The target is a HicB-like antitoxin of toxin-antitoxin system domain-containing protein from Bacteroidales.

Target sequence: MKNSEYHRKLAADVMEKRKLKAVISGGKDLYGVWIEDVKGIFSDGETLEQTKHNLQEAIQLHIQGEDEADIPEALRGEYEIEYTFDISGFLKYYSTFISFAAMKEITGIAQKQLWSYVNGYRSPKKETSEKIINGVNAFCKELSQVQFR

Starting minibinder sequence: NEEDADANLKAMTKAKLENMKAKAERLLKRAKKDGDDDDVEELEELLKDIEEELESIDSSDVSVIPKSIKQGMTLIKRVSKLERRLRRIIKRRQ

Structure prediction before any mutation:
Amino acid sequence: MKNSEYHRKLAADVMEKRKLKAVISGGKDLYGVWIEDVKGIFSDGETLEQTKHNLQEAIQLHIQGEDEADIPEALRGEYEIEYTFDISGFLKYYSTFISFAAMKEITGIAQKQLWSYVNGYRSPKKETSEKIINGVNAFCKELSQVQFR
Amino acid sequence: NEEDADANLKAMTKAKLENMKAKAERLLKRAKKDGDDDDVEELEELLKDIEEELESIDSSDVSVIPKSIKQGMTLIKRVSKLERRLRRIIKRRQ
């Protein structure tokens, strides 16, 4: 690698892409998604892929036709979106694979409570959120350690 | 501990309403710049309704939370409809 090419690669590594944090939430009919770093950027969709696509379009509408000074700094230049779930988004998505009955066995949370978290009618307190996360993590750890003969 | 869960739900609902307000304010600024008078009127009405709901949720009375959640679901649909309409208009002009 030539010195100038090495220095250019090193400079690119230092000029990191901006990380936009998007939170995928549940809901009665649709997923929701919000950007944490910039107020007023959110969207929805019937599937995760549709939701992510619609969020990207919402970002473009947010910046399209605006002077650079009016564009939030987080959206100037290159960025990448890091998607995370809140509890409701997690439960909504994984309910397509894992029934509420099975999720009750995994987490110890009553099915009616799980349903209310998915639909946004209740929000789990910290202890309940930890119980859900710990139950899911324990289940995943046990599953990952399964050996077949 | 129920009080912590209610406080969290209130904060989440308020944050959603504030995001709706911020988006509606940007859409209003764009509609005024573009001279879309019907959209301006609808967005001004929408912002009024969002601000009234924000005032309602700011009360310390947890009994308003279920109403605010239901109103938020209605308001976000109105914001999304106006955003999609504005998005189509922008694409046609470019």
């Amino acid at each position: 690698m030539k010195n100038s090419e090495y220095h250019r690669k090193l400079a690119a590594d230092v000029m990191e892409k901006r990380k936009l944090k998007a939170v995928i939430s549940g809901g009665k009919d649709l997923y929701g998604v919000w950007i944490e770093d910039v107020k007023g950027i959110f969207s929805d969709g019937e599937t995760l892929e549709q939701t992510k696509h619609n969020l990207q379009e919402a970002i473009q509408l947010h910046i399209q036709g605006e002077d650079e000074a009016d564009i939030p700094e987080a959206l100037r230049g290159e960025y990448e979106i890091e998607y995370t779930f809140d509890i409701s988004g997690f439960l909504k998505y994984y309910s397509t694979f894992i029934s509420f009955a099975a999720m009750k066995e995994i987490t110890g949370i009553a099915q009616k409570q799980l349903w209310s978290y998915v639909n946004g009618y209740r929000s789990p307190k910290k202890e309940t959120s930890e119980k859900i996360i710990n139950g899911v993590n324990a289940f995943c750890k046990e599953l990952s350690q399964v050996q077949f003969r | 501990n129920e009080e912590d869960a209610d406080a969290n739900l209130k904060a989440m609902t308020k944050a959603k309403l504030e995001n709706m307000k911020a988006k509606a304010e940007r859409l209003l600024k764009r509609a005024k710049k573009d001279g879309d008078d019907d959209d301006v009127e609808e967005l001004e009405e929408l912002l009024k309704d969002i601000e009234e709901e924000l005032e309602s949720i700011d009360s310390s009375d947890v009994s308003v939370i279920p109403k605010s959640i239901k109103q938020g679901m209605t308001l976000i649909k109105r914001v999304s409809k106006l955003e999609r309409r504005l998005r189509r208009i922008i694409k046609r002009r470019q």

All structures and binding outcomes here are computed predictions, not measurements.

## Variant 1: Asn19 and Ser80

The binder receives aspartate in place of Asn19 and proline in place of Ser80. Asn19 hydrogen-bonds to the target's Gly40 backbone and rests on Phe42, while Ser80 grazes target Asp44. The prediction is that these swaps greatly impair binding. The binder docks differently, with Asp19 near target Glu66 and Pro80 against target Phe42 and Asp44. Charge repulsion and a proline inside helix 3 are both plausible causes.

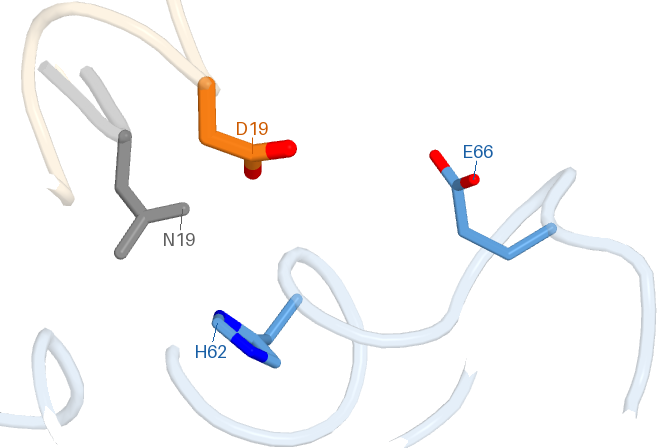
Aspartate (orange) in place of Asn19 (gray), with target His62 and Glu66 (blue) and the old binder overlaid on the new pose. In every panel, a dashed line is a polar contact in that particular model; some don't hold up in repeat predictions, and the text doesn't count them.

## Variant 2: Ala5 and Gln94

Aspartate goes in place of Ala5, which lies against target Lys125, and asparagine in place of Gln94, which hydrogen-bonds to target Gln64. This variant is predicted to bind more tightly than the start and becomes the running best. Asp5 keeps the Lys125 contact and pairs backbones with target Ser123, while the binder's Glu2 and Glu3 gain backbone hydrogen bonds to target Lys125 and, for Glu3, Thr128. Asn94 only brushes Gln64. An acid may suit this basic target loop, though neither swap is tested alone.

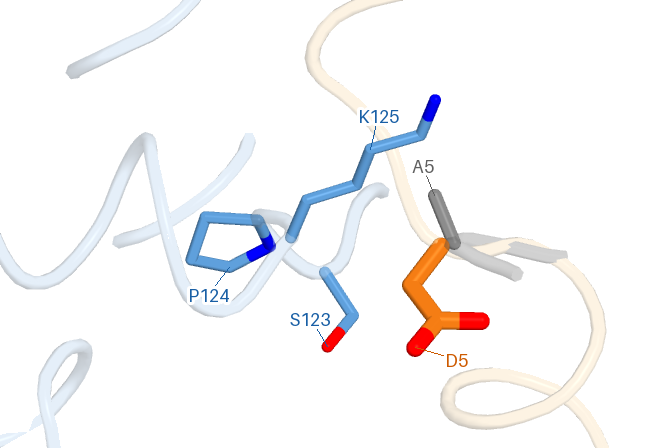
Aspartate in place of Ala5, with target Ser123, Pro124 and Lys125.

## Variant 3: Ala22 and Arg93

Valine stands in place of Ala22, which touches target Lys39, and leucine in place of Arg93, which has no stable partner. The computed consequence for complex formation is a loss. Neither new residue holds the target, the binder shifts, and its Glu2 and Glu3 lose their backbone bonds. Branched valine may fit this helical site less well than alanine.

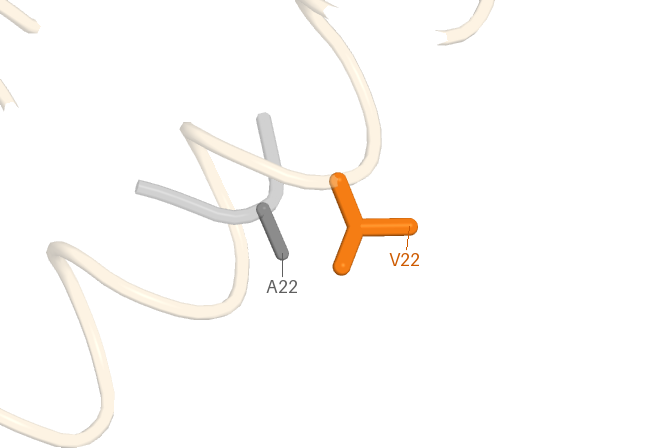
Valine in place of Ala22, with the old binder overlaid on the new pose.

## Variant 4: Asp4 and Lys23

This variant has methionine in place of Asp4 and arginine in place of Lys23. Asp4 hydrogen-bonds to target Tyr117 and forms a salt bridge with Arg122; Lys23 lies across target Gly40 and Phe42, bonding to the latter's backbone. With these swaps, the modelled binder appears to bind less tightly. In a new pose, Met4 meets target Trp34 and Arg23 reaches target Leu61, Gln64 and Glu66. These contacts apparently do not repay those lost.

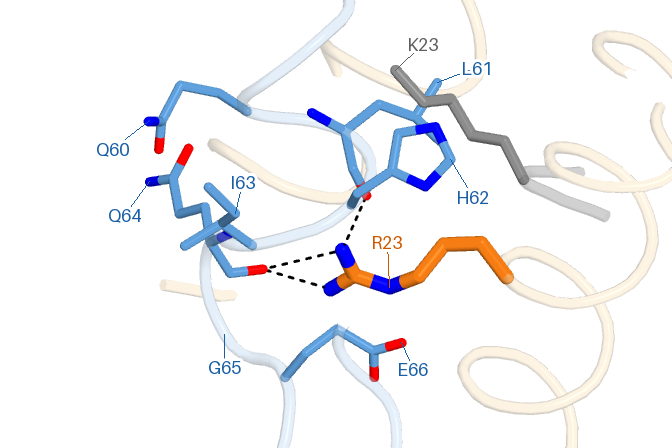
Arginine in place of Lys23, with target Gln60 through Glu66 and the old binder overlaid on the new pose.

## Variant 5: Leu9 and Glu18

Phenylalanine comes in place of Leu9, which nestles against target Tyr121, Arg122 and Ser123, and arginine in place of Glu18, which pairs with target Lys39. These swaps are expected to impair binding severely. Phe9 keeps only Tyr121 and Arg122, Arg18 finds no partner, and several hydrogen bonds from the binder's N-terminus disappear. Either the bulkier ring or the reversed charge could be responsible.

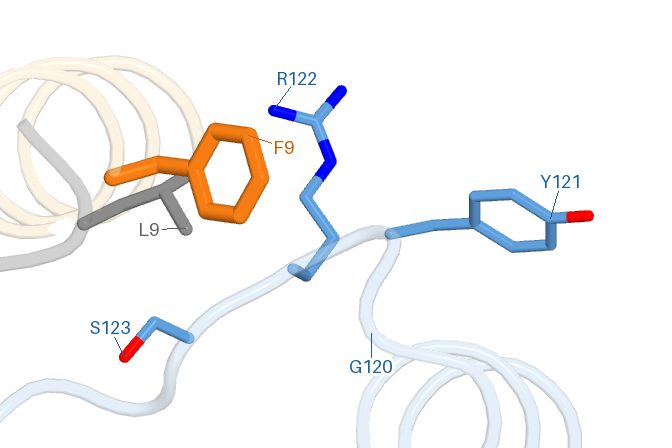
Phenylalanine in place of Leu9, with target Gly120 through Ser123.

## Variant 6: Lys23 and Arg30

Tryptophan goes in place of both Lys23, which sits on target Gly40 and Phe42, and Arg30, which bonds to the target's Leu61 backbone and Glu66. The variant is predicted to bind less tightly than the running best. The pose changes, taking Trp23 to target Leu61, Gln64 and Gly65 and leaving Trp30 unengaged. Two large neutral rings probably cannot reproduce the bonds of the flexible, charged originals.

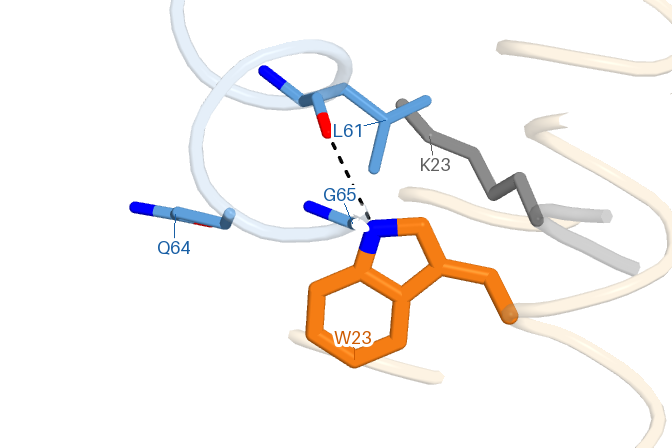
Tryptophan in place of Lys23, with target Leu61, Gln64 and Gly65 and the old binder overlaid on the new pose.

## Variant 7: Met20 and Ile69

The swaps are arginine in place of Met20, which grazes target Phe42, and glycine in place of Ile69, which rests on target Tyr121. The computed effect on complex formation is a large loss. No reliable pose emerges, so contacts cannot explain it. Glycine may remove useful packing and loosen helix 3, while arginine adds charge beside a nonpolar patch.

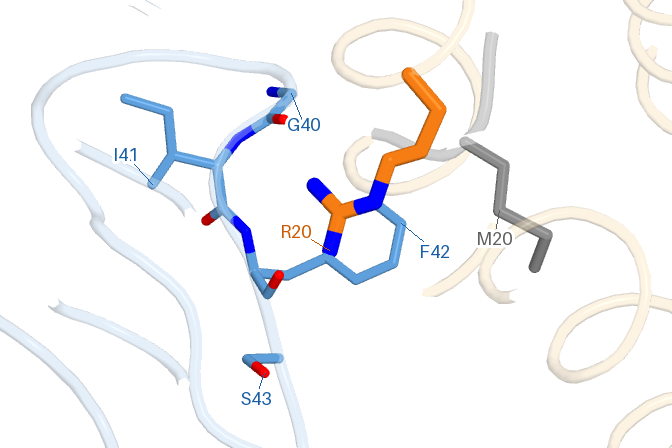
Arginine in place of Met20, overlaid on the earlier pose, with target Gly40 through Ser43.

## Variant 8: Arg26 and Arg87

Lysine stands in place of Arg26, which hydrogen-bonds to target His62, and glutamine in place of Arg87, which touches target Glu57. With this pair, the modelled binder appears to bind more tightly, and both swaps join Asp5 and Asn94 in the running best. Lys26 bonds to the His62 backbone, and it and binder Lys29 take over from Arg30 in forming salt bridges with target Glu66. Gln87 settles on target Leu61. Either the charge pairing or the new packing may supply the gain.

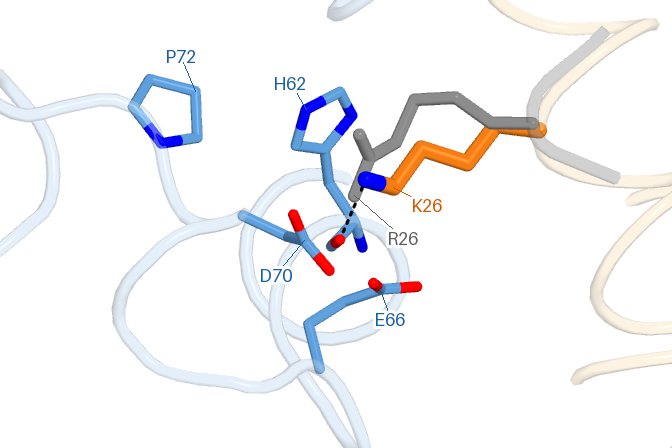
Lysine in place of Arg26, with target His62, Glu66, Asp70 and Pro72.

## Variant 9: Lys23 and Arg30

Leucine goes in place of Lys23, which bonds to the target's Phe42 backbone, and lysine in place of Arg30, now bonded to the target's Gln64 backbone. By prediction, the swaps impair binding. Leu23 covers target Gly40 and Phe42, but its side chain cannot donate a hydrogen bond, which may explain the decline. Lys30 pairs with target Glu66, the pose shifts, and the binder's N-terminal contacts rearrange.

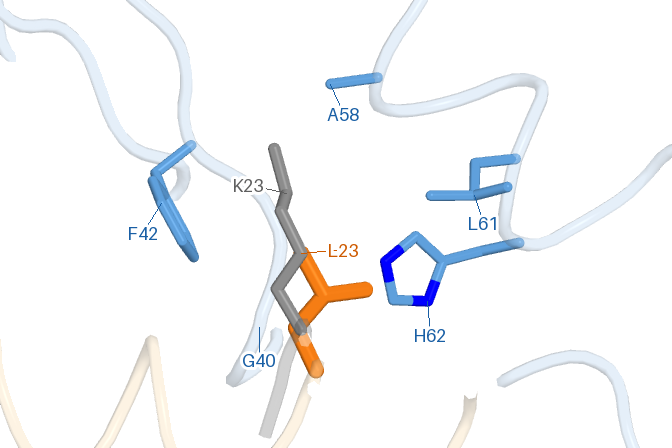
Leucine in place of Lys23, with target Gly40, Phe42, Leu61 and His62.

## Variant 10: Leu9 and Lys23

Alanine in place of Leu9, which contacts target Tyr121 through Ser123, accompanies leucine in place of Lys23, the partner of target Gly40 and Phe42. This variant is predicted to bind far less tightly than the running best. Leu23 again packs without hydrogen bonding, Ala9 loses contact, and the binder's Glu2 and Glu3 give up their backbone bonds. The steeper fall than in variant 9 suggests that position 9 needs more bulk than alanine offers.

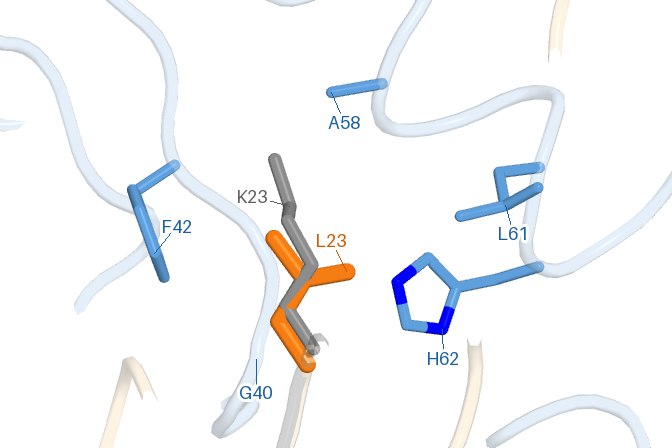
Leucine in place of Lys23, with target Gly40, Phe42, Ala58 and Leu61.

## Variant 11: Lys70 and Glu83

Arginine comes in place of Lys70, which makes no lasting contact, and tryptophan in place of Glu83, which leans on target Leu61. The computed consequence for complex formation is a large loss. The binder cannot be placed with confidence, so crowding by tryptophan remains only a guess.

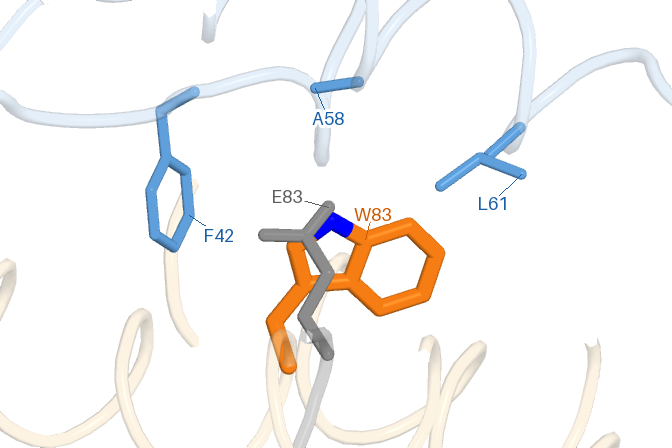
Tryptophan in place of Glu83, with target Phe42, Ala58 and Leu61.

## Variant 12: Leu27 and Ser80

The binder takes valine in place of Leu27 and arginine in place of Ser80, residues that lightly touch target Leu61 and Asp44, respectively. With these swaps, it appears in the model to bind less tightly. Arg80 engages target Phe42, Ser43 and Asp44, but in a different pose, and Val27 loses contact. The long arginine may win its bonds at the expense of the overall fit.

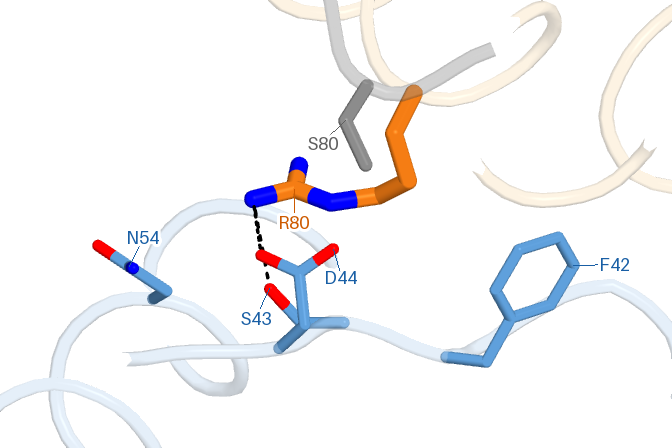
Arginine in place of Ser80, with target Phe42, Ser43, Asp44 and Asn54.

## Variant 13: Glu3 and Asp4

Methionine goes in place of Glu3, whose backbone bonds to target Lys125 and Thr128, and tyrosine in place of Asp4, which holds target Gln113, Tyr117 and Arg122. The swaps are expected to impair binding greatly. The binder reorients, with Met3 on a target patch including Trp34 and Phe42 and Tyr4 scarcely engaged. Removing two acids probably weakens attraction to the target's basic loop.

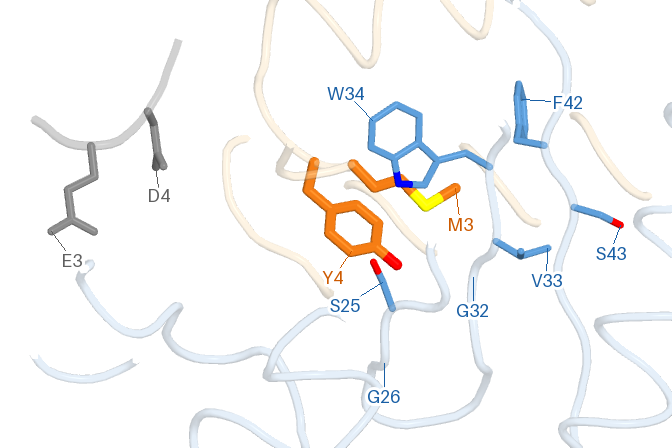
Methionine in place of Glu3 and tyrosine in place of Asp4, with target Ser25, Trp34 and Phe42 and the old binder overlaid on the new pose.

## Variant 14: Leu9 and Lys29

Methionine stands in place of Leu9, which lies on target Tyr121 through Ser123, and glutamate in place of Lys29, which pairs with target Glu66. The variant is predicted to bind about as tightly as the running best, which stays unchanged. Met9 retains Arg122 and Ser123, plausibly because it resembles leucine in size. The position 29 salt bridge and the backbone bonds of binder Glu2 and Glu3 vanish, perhaps offset by new links from Lys77 to target Asp29 and from Gln87 to target Glu57.

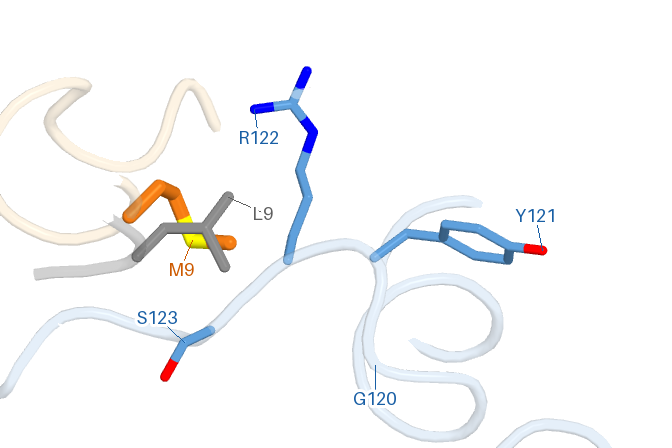
Methionine in place of Leu9, with target Gly120 through Ser123.

## Variant 15: Ala22 and Arg30

Glutamate comes in place of Ala22, which touches target Lys39, and glutamine in place of Arg30, which bonds to the target's Gln64 backbone. The computed result for complex formation is a large loss. In an altered pose, Glu22 lies near target Glu66 and Gln30 has no partner. Making helix 1 more negative here likely suits that acidic neighbour poorly.

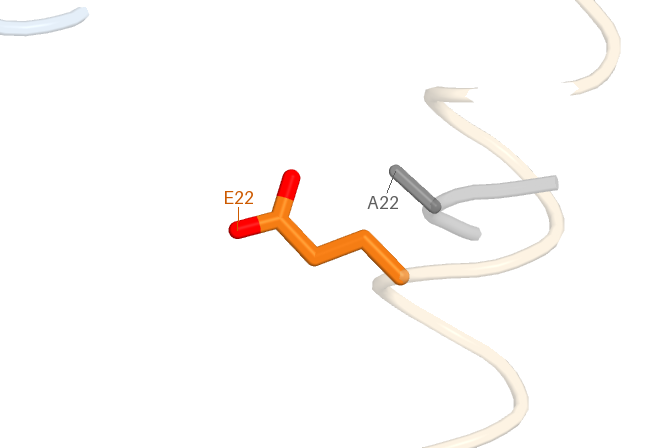
Glutamate in place of Ala22, with the old binder overlaid on the new pose.

## Variant 16: Asp5 and Lys29

Arginine goes in place of both Asp5, which contacts target Ser123 and Lys125, and Lys29, which pairs with target Glu66. With these swaps, the modelled binder appears to bind far less tightly. Arg5 faces the target's positive Arg122 and Lys125, Arg29 is unpaired, and binder Glu2 and Glu3 lose their backbone bonds. Variant 14 tolerates those last two changes, so repulsion at position 5 is the likelier cause.

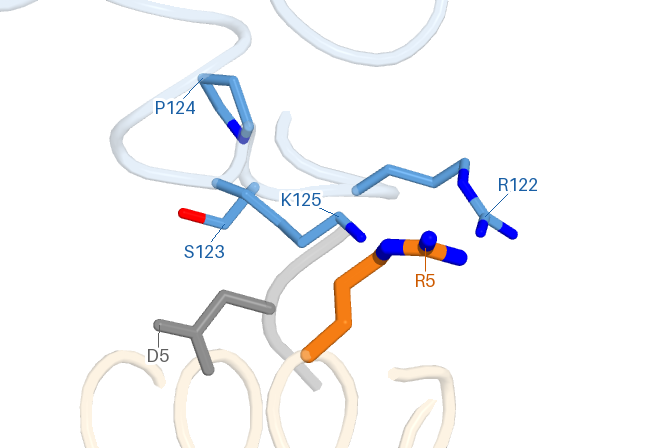
Arginine in place of Asp5, with target Arg122 through Lys125.

## Variant 17: Asp4 and Ile90

The swaps are lysine in place of Asp4, the partner of target Gln113, Tyr117 and Arg122, and methionine in place of Ile90, which skims target Leu61 and Gln64. They are predicted to impair binding severely. The binder adopts another pose, with Met90 resting on Leu61 and Gln64 but Lys4 detached. Reversing the charge opposite Arg122 probably outweighs the added packing.

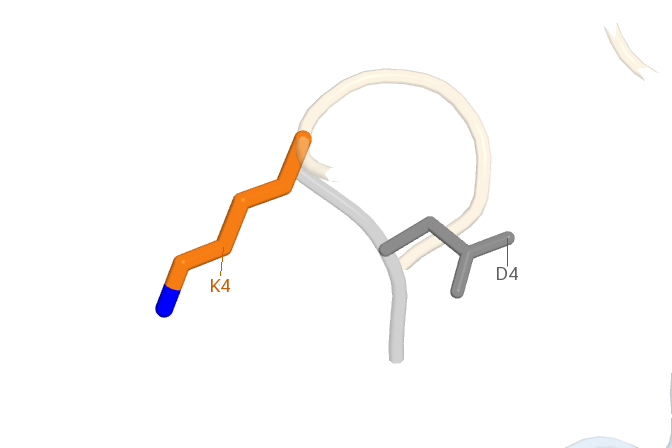
Lysine in place of Asp4, with the old binder overlaid on the new pose.

## Variant 18: Asp4 and Glu83

Glutamate stands in place of Asp4, which bonds to target Gln113, Tyr117 and Arg122, and glutamine in place of Glu83, which touches target Leu61. This variant is predicted to bind far less tightly than the running best. In a changed pose, Gln83 meets target Ala58 and Leu61, while Glu4 holds nothing despite keeping the charge. Length may therefore matter at position 4, although the second swap could contribute.

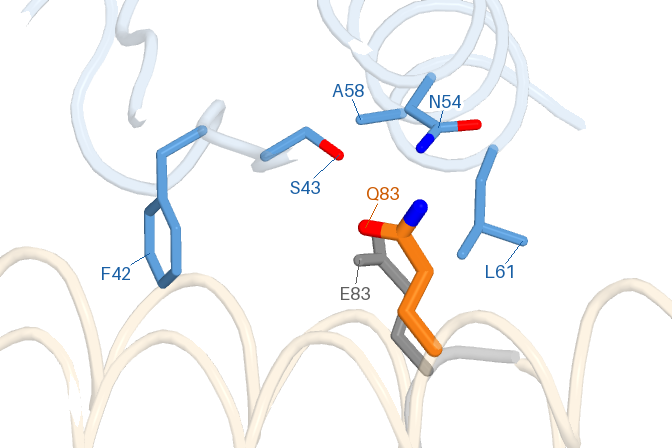
Glutamine in place of Glu83, with target Phe42, Ala58 and Leu61.

## What the predictions favor

The best design overall is variant 8, carrying Asp5, Lys26, Gln87 and Asn94.

Final sequence: NEEDDDANLKAMTKAKLENMKAKAEKLLKRAKKDGDDDDVEELEELLKDIEEELESIDSSDVSVIPKSIKQGMTLIKRVSKLERRLQRIIKRRN

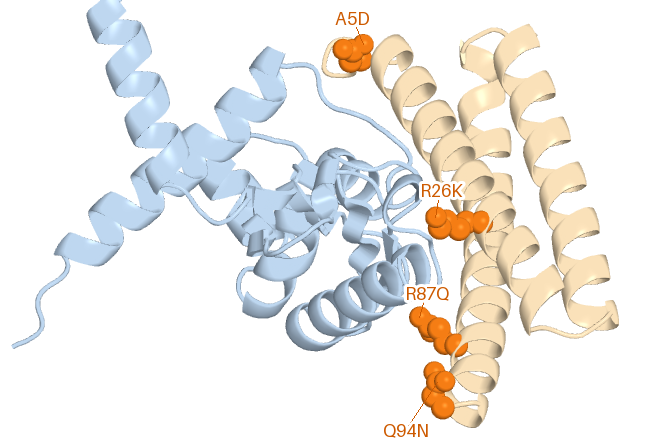
The final complex, with the target pale blue, the binder pale orange and side chains that differ from the start as orange spheres.

The predictions favor an acidic binder N-terminus against the target loop from Arg122 to Lys125, with aspartate at positions 4 and 5 and a medium-sized nonpolar residue, leucine or methionine, at 9. Along helix 1, they favor Asn19, a small Ala22 and Lys23 against target Lys39, Gly40 and Phe42, followed by basic residues at 26 and 30 near target His62, Gln64 and Glu66. On helix 3, Ile69 and Met73 cover target Tyr121, Ile76 and Val79 cover target Phe42, and Glu83 and Gln87 rest on target Leu61, while Arg84 and Lys91 pair with target Asp44 and Glu57.

Because the swaps come in pairs, these preferences are inferences. The predictions disfavor positive charge at binder positions 4, 5 and 18, acids at 19 and 22, replacement of Lys23, large rings at 9, 30 and 83, and proline or glycine within helix 3.